User: What is the target, and where is its site?

Expert: It is a YfiR family protein from Simiduia, possibly a single domain. The site is largely helical, with neighbouring strands and loops. All structures and outcomes here are computed, and none is measured.

User: The binder is an antibody Fv, its heavy chain (HC) and light chain (LC) each numbered sequentially.

Target: MTTILPHDAVAQDRKSSLKAAYIYYFTKFVYWPTESSTRRVCALGSSQDISDALDKVAQKSAGNIEVEFLEQTPDLDTSKCDIVFISNNLAKGQQVNQGTLLVVDEDIQHPEAAVKLVVVNNKLAFVINRTNAKSKNIEISAKLLGLAREVQE

Starting binder: VH: QVQLQQPGAELVKPGTSMKLSCKASGYTFTDYFMHWVKQRPGQGLEWIGMIFPDIDIIKYNENFKSKATLTVDKSSSTAYMQFSSLTSEDSAVYYCVRDYEKDYGDPWILDYWGQGTTLTVSS VL: DIVLTQSPASLAVSLGQRATISCRASESLLFRGYDALHWYQQKPGQPPKLLIFRASNLASGIPVRFSGSGSRTDFTLTINPVEADDVATYYCHQSYNVTMTFGSGTKLEIK

Co-folded model of the target and the binder:
């Protein structure tokens, strides 16, 4: 089998790895309403590259995070999720429970997103909406606020 | 045992660039923010910026954005600060400083300081 | 930027007496029930050393004769009793926001 992975595919793999790492650190940088040694990340509409990257981060976390891949259905249950990560516009109407941090990928617009991933000058960054996080009983740490590209109230 | 190893002194000419190193040991380099702080003789302490070694997150004091570039080499557990176009105003002691906790919830607390590099910019 | 004003700039205290150093912030440093204000000791030729974090918490290995108090904008470092080993410059530091700042320092001497 000849390789068919051009340098563009390698660049996408690197960005997907960074997105997964950001998701992991979001679990560490927020104050959750409940104490737990393990946080559940529920990914909705993620590409294979992002899914593979999330699996790698979960494996390296030694049980600090667990990742579940969800399918969009009318009765989708996110009640066990600490993070819901939406990376497909078909799922952009998905609502989340109290105690869940809603994170959206670049190009996804969701009125309740607490964190949105963005690319600025070819570098991955994120924007925080504090009101959306607070409405779900999640407080953003001073460290995470300081690292954000932008903080919306 | 935490160590942040910095060269003791550097003497350079104005208009050159310079890269200061900070080699970390005794802890997991990628779990902690690394900060840089400037101290001129008879002046206070100025925070330059910080970098999180595990991912590409860097923040600068606005006063230093055009002067300094922060990088890391994860394989050697080494943080770097590179200066652009040095002037006599850049003569100072420069510290690398590890953040206090890896639990990520607390404010920035400058826990462990390197011994500092004394940079002298002289014609 | 948040300005930290320390007073006095220098202080001479007899051995065994109390030293009091003030730090005033231009904005409240209170975040989630704690203040993002920290104190450092710097002896000549040495880097700063963390003494007090979050206004009143003693750093590991620091003697109990060092204490911190205050909240919001007004903070105090107290050294009681002062010992010869305490000759140093003391700095307050705020990390309430990402652009951190330091006070100008207070030099402590033994009279």
């Amino acid at each position: 089998m000849t390789t068919i992975l051009p340098h563009d595919a390698v660049a996408q793999d690197r960005k997907s790895s960074l997105k997964a790492a950001y998701i992991y650190y979001f679990t560490k940088f927020v104050y959750w309403p409940t104490e737990s040694s393990t946080r559940r990340v529920c990914a909705l509409g993620s590409s294979q590259d992002i899914s593979d990257a999330l699996d790698k981060v979960a494996q390296k976390s030694a049980g600090n995070i667990e990742v579940e891949f969800l399918e969009q259905t009318p009765d989708l249950d996110t009640s066990k999720c600490d993070i819901v990560f939406i990376s497909n516009n078909l799922a952009k109407g998905q609502q989340v429970n109290q105690g869940t941090l809603l994170v959206v990928d670049e190009d996804i617009q969701h009125p309740e997103a607490a964190v949105k991933l963005v690319v600025v000058n070819n570098k991955l960054a994120f924007v925080i909406n504090r009101t959306n996080a607070k409405s779900k009983n999640i407080e953003i740490s001073a460290k995470l606020l300081g690292l954000a590209r932008e903080v919306q109230e | 045992q935490v160590q942040l190893q910095q060269p003791g002194a550097e003497l350079v000419k104005p208009g050159t660039s310079m890269k200061l190193s900070c080699k970390a040991s005794g802890y997991t380099f990628t779990d902690y923010f690394m900060h840089w702080v400037k101290q001129r003789p008879g002046q206070g302490l100025e925070w330059i910026g910080m970098i999180f070694p595990d991912i590409d997150i860097i923040k600068y004091n606005e006063n230093f954005k055009s002067k300094a570039t922060l990088t890391v080499d994860k394989s050697s557990s080494t943080a770097y600060m590179q200066f652009s176009s040095l002037t006599s105003e850049d003569s100072a002691v420069y510290y690398c400083v590890r953040d206090y906790e890896k639990d990520y919830g607390d404010p920035w607390i400058l826990d462990y300081w390197g011994q500092g590099t004394t940079l002298t910019v002289s014609s | 930027d948040i300005v930290l004003t320390q007073s006095p700039a220098s202080l001479a205290v007899s051995l065994g007496q109390r030293a009091t150093i003030s730090c005033r912030a231009s904005e409240s440093l209170l975040f989630r029930g704690y203040d993002a204000l920290h104190w450092y000791q710097q002896k000549p030729g040495q880097p700063p050393k963390l003494l007090i974090f979050r206004a009143s918490n003693l750093a590991s290995g620091i003697p109990v004769r060092f204490s911190g108090s205050g909240s919001r904008t007004d903070f105090t470092l107290t050294i009681n009793p002062v010992e010869a080993d305490d000759v140093a410059t003391y700095y307050c530091h705020q990390s309430y926001n990402v652009t951190m700042t330091f006070g100008s320092g207070t030099k402590l001497e033994i009279k």

In CDR-L3, LC Tyr96 grazes target Ala142. Does Y96L enhance affinity?

Expert: Yes, predicted affinity is enhanced, making this the current lead. Leucine also only grazes Ala142, so contacts don't explain the gain.

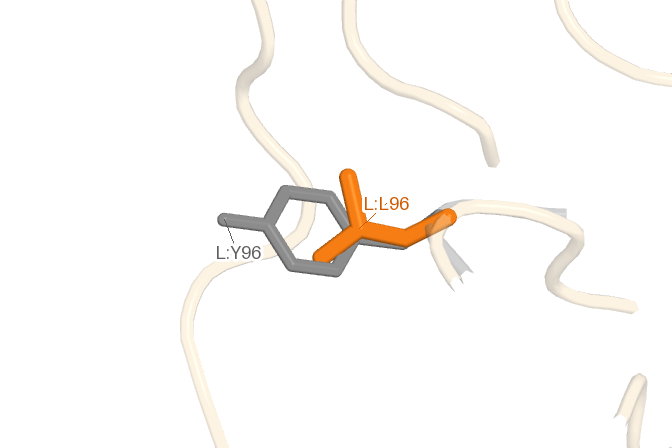
LC Y96L, with no target residue near enough to draw; close-ups show old side chains gray, new ones orange and target residues blue. Only one of the repeated predictions is pictured each time, with dashes for its possible hydrogen bonds; the description keeps to bonds found in a majority of the models.

User: HC Lys59 in CDR-H2 packs against target Leu147 and hydrogen-bonds to the Leu147 and Ala148 backbone. LC Arg32 in CDR-L1 contacts target Tyr31 and salt-bridges Glu139. Does HC K59I with LC R32H bind more tightly?

Expert: No, predicted binding is far weaker. The pose shifts, Ile59 scarcely reaches Leu147, and His32 meets target Arg130 and Leu145 instead. Losing either polar anchor could be responsible.

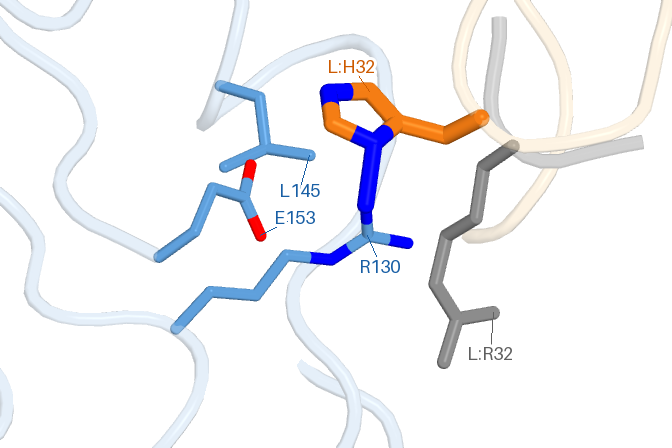
LC R32H with target Arg130, Leu145 and Glu153, the old binder overlaid on the new pose.

User: HC Phe33 in CDR-H1 rests against target Phe29 and Leu147, while HC Tyr100 in CDR-H3 has no lasting contact. Does F33P with Y100G hurt or help?

Expert: It hurts predicted binding. Neither new residue holds a contact, and HC Tyr104 leaves target Lys28 and Phe29. Lost aromatic packing or altered loop shape may explain it.

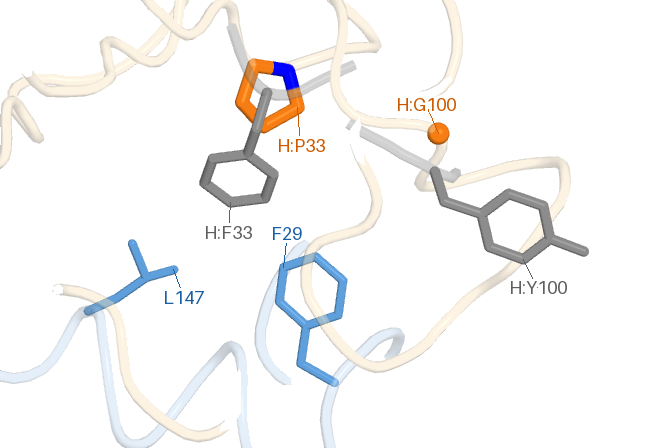
HC F33P and Y100G with target Phe29 and Leu147.

User: LC Val98 in CDR-L3 lies against target Gly146. Would LC V98L with R32F, at the Glu139 salt bridge, destabilise the complex?

Expert: Yes, severe destabilisation is predicted. Leu98 still meets Gly146, and Phe32 touches Tyr31 and Glu139 but cannot pair charges. This variant doesn't separate the two effects.

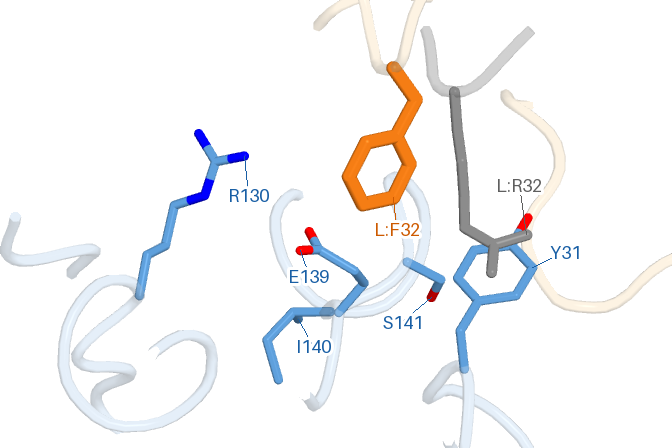
LC R32F with target Tyr31, Arg130, Glu139, Ile140 and Ser141.

User: HC Glu101 in CDR-H3 has no stable target contact. Is E101D expected to increase affinity?

Expert: No, little change is expected, and the current lead stays. A backbone hydrogen bond to target Lys143 appears, apparently adding little.

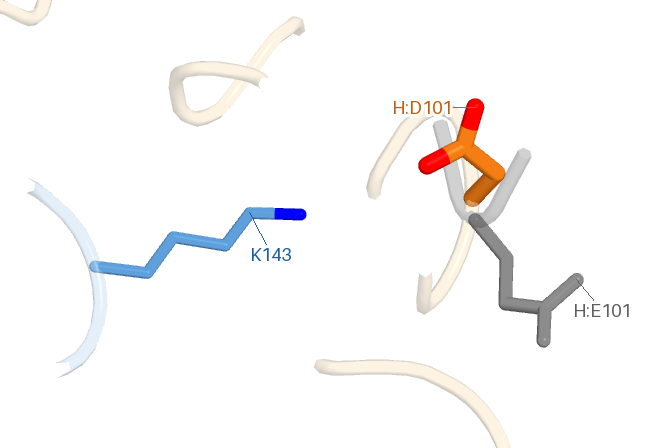
HC E101D with target Lys143.

User: HC Gly105 in CDR-H3 hydrogen-bonds through its backbone to target Tyr31. Does G105D enhance affinity alongside HC K59R, at the Leu147 and Ala148 contact?

Expert: No, predicted affinity is greatly diminished. Arg59 bonds to the Gly146 and Leu147 backbone, dropping Ala148. Asp105 loses the Tyr31 bond and only brushes Tyr31 and Lys143. Either disruption could matter.

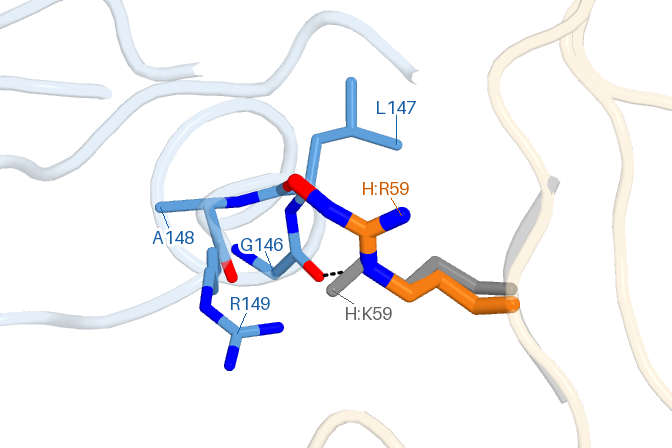
HC K59R with target Gly146, Leu147, Ala148 and Arg149.

User: HC Pro107 in CDR-H3 lightly touches target Lys143. Does P107R bind more tightly?

Expert: No, modelled binding is much weaker, though that light contact persists. Perhaps proline shapes the loop, or arginine's charge is unwelcome near lysine.

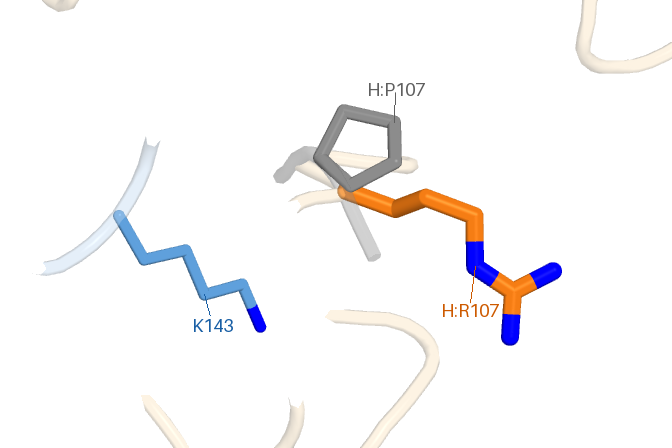
HC P107R with target Lys143.

User: Does LC R32F alone, replacing the arginine against target Tyr31 and Glu139, hurt or help?

Expert: It hurts predicted binding badly. Phenylalanine still meets Glu139, but the salt bridge and Tyr31 contact vanish. This replacement suffices for a large loss, probably because a neutral ring cannot complement the carboxylate.

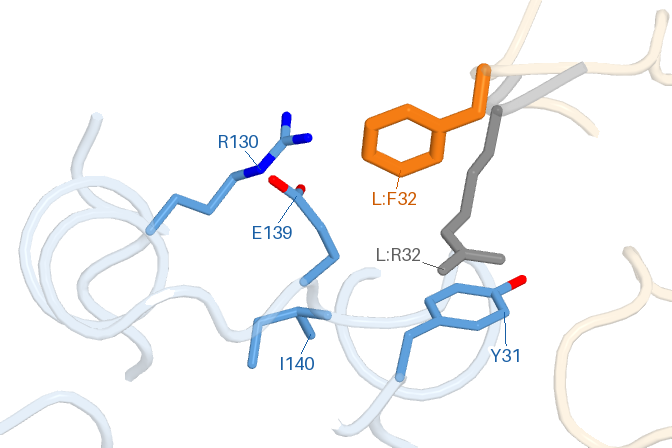
LC R32F with target Tyr31, Arg130, Glu139 and Ile140.

User: HC Trp108 in CDR-H3 presses against target Lys143 and Leu147. Would W108N destabilise the complex?

Expert: Yes, strong destabilisation is predicted. Asparagine keeps only Lys143, and HC Lys59 loses its Leu147 packing and Ala148 bond. Such a short side chain may leave a gap.

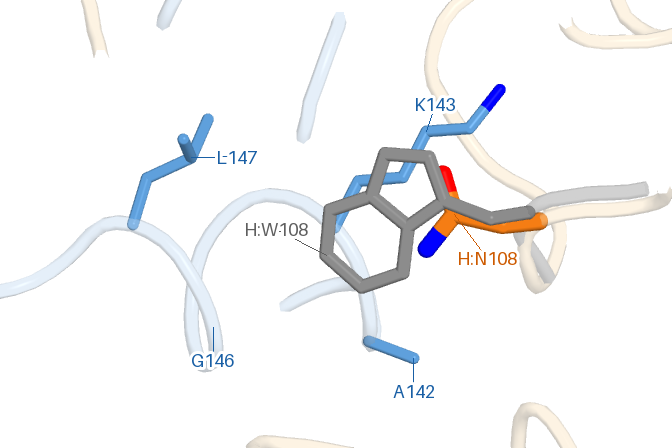
HC W108N with target Ala142, Lys143, Gly146 and Leu147.

User: HC Gly105 has its backbone bond to target Tyr31, and HC Asp106 skims Tyr31 and Lys143. Is G105R with D106S expected to increase affinity?

Expert: Yes, an increase is expected, and both replacements join the current lead. Arg105 keeps the bond and lies along target Phe29, Val30, Tyr31 and Ser141, while Ser106 adds a backbone hydrogen bond to Lys143. Arginine's long chain plausibly fills unused space, though either replacement could contribute.

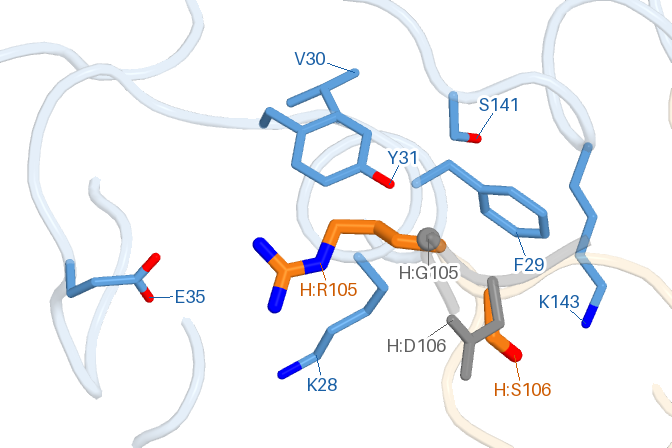
HC G105R and D106S with target Lys28, Phe29, Val30, Tyr31, Glu35, Ser141 and Lys143.

User: HC Tyr104 in CDR-H3 sits against target Tyr25, Lys28 and Phe29. Does Y104I enhance affinity alongside LC R32L, at the Glu139 salt bridge?

Expert: No, predicted affinity is sharply diminished. Ile104 merely brushes target Ser141, and Leu32 grazes Arg130. Aromatic packing and the salt bridge disappear together, so their shares are unclear.

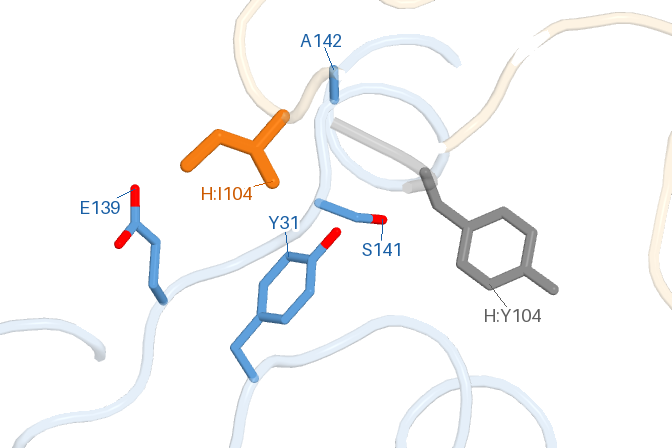
HC Y104I with target Tyr31, Glu139, Ser141 and Ala142, the old binder overlaid on the new pose.

User: HC Phe52 in CDR-H2 contacts target Tyr25. Does F52S with HC K59R, at the Leu147 and Ala148 contact, bind more tightly?

Expert: No, computed binding is far weaker. Ser52 holds no contact, HC Phe33 leaves target Phe29, and Arg59 again trades Ala148 for Gly146. The missing ring may loosen the aromatic cluster, but K59R could also contribute.

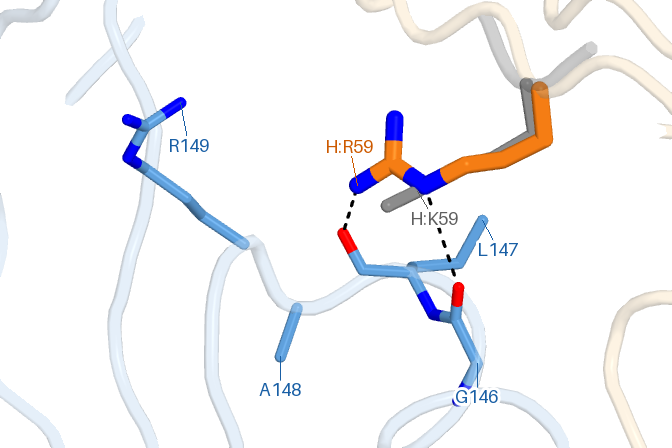
HC K59R with target Gly146, Leu147, Ala148 and Arg149.

User: In CDR-H2, HC Asp54 contacts and hydrogen-bonds to target Tyr25, while HC Ile55 touches Leu18, Tyr22 and Tyr25. Does D54P with I55L hurt or help?

Expert: It helps predicted binding, and both enter the current lead. Pro54 meets Tyr25 without the hydrogen bond, Leu55 swaps Leu18 for Ala21, and HC Phe52 gains target Phe29. Together they seem to suit this hydrophobic helix face better.

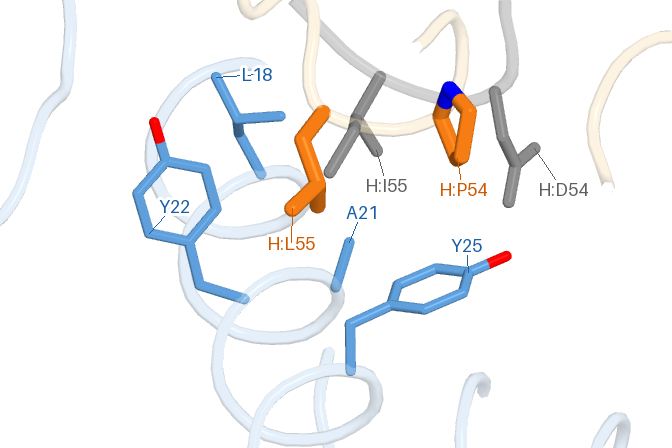
HC I55L and D54P with target Leu18, Ala21, Tyr22 and Tyr25.

User: HC Trp108 now contacts target Ala142, Lys143 and Gly146, while LC Met100 in CDR-L3 has no lasting contact. Would HC W108Q with LC M100F destabilise the complex?

Expert: No, predicted stability stays about the same, so the current lead stands. Gln108 keeps only Lys143, and Phe100 holds no contact. Glutamine's extra length over asparagine, Phe100 or the intervening replacements might compensate, but contacts don't settle it.

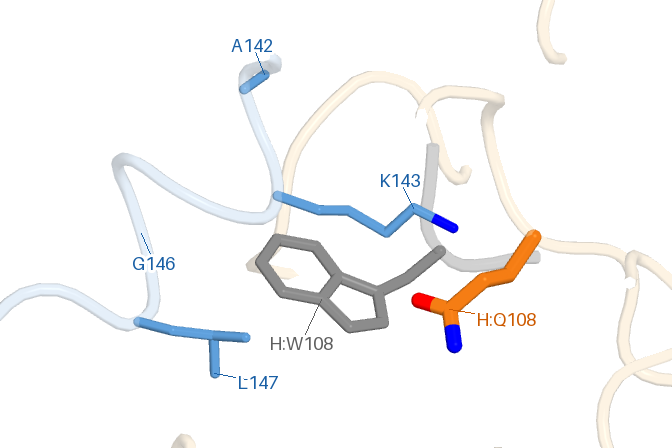
HC W108Q with target Ala142, Lys143, Gly146 and Leu147.

User: Which design is best overall?

Expert: The one carrying LC Y96L and HC D54P, I55L, G105R and D106S. Its predicted binding is far better than the start's, with a confidently modelled interface.

Final binder: VH: QVQLQQPGAELVKPGTSMKLSCKASGYTFTDYFMHWVKQRPGQGLEWIGMIFPPLDIIKYNENFKSKATLTVDKSSSTAYMQFSSLTSEDSAVYYCVRDYEKDYRSPWILDYWGQGTTLTVSS VL: DIVLTQSPASLAVSLGQRATISCRASESLLFRGYDALHWYQQKPGQPPKLLIFRASNLASGIPVRFSGSGSRTDFTLTINPVEADDVATYYCHQSLNVTMTFGSGTKLEIK

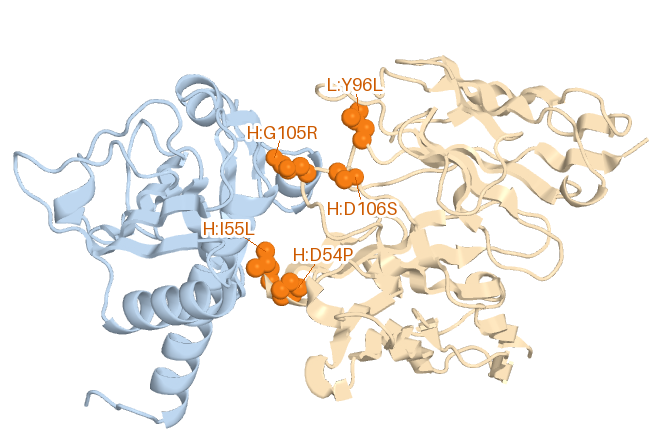
The final complex, target pale blue and binder pale orange, with side chains differing from the start as orange spheres.

User: What does this target want from a binder?

Expert: The predictions favor nonpolar cover over target Tyr22, Tyr25, Phe29 and Leu147: aromatics at HC 33, 52 and 104, with Pro54, Leu55 and Ile57 alongside. They favor LC Arg32 opposite target Glu139, HC Lys59 against the Ala148 backbone, and HC Arg105 with Ser106 spanning target Tyr31 and Lys143. HC Asp99 also salt-bridges Lys143, though it is never varied.

The clearest things to avoid are phenylalanine at LC 32, arginine at HC 107 and asparagine at HC 108, where tryptophan is favored but apparently not essential. Shrinking those three aromatics or replacing HC Lys59 also looks unfavorable, though that evidence comes only from paired replacements.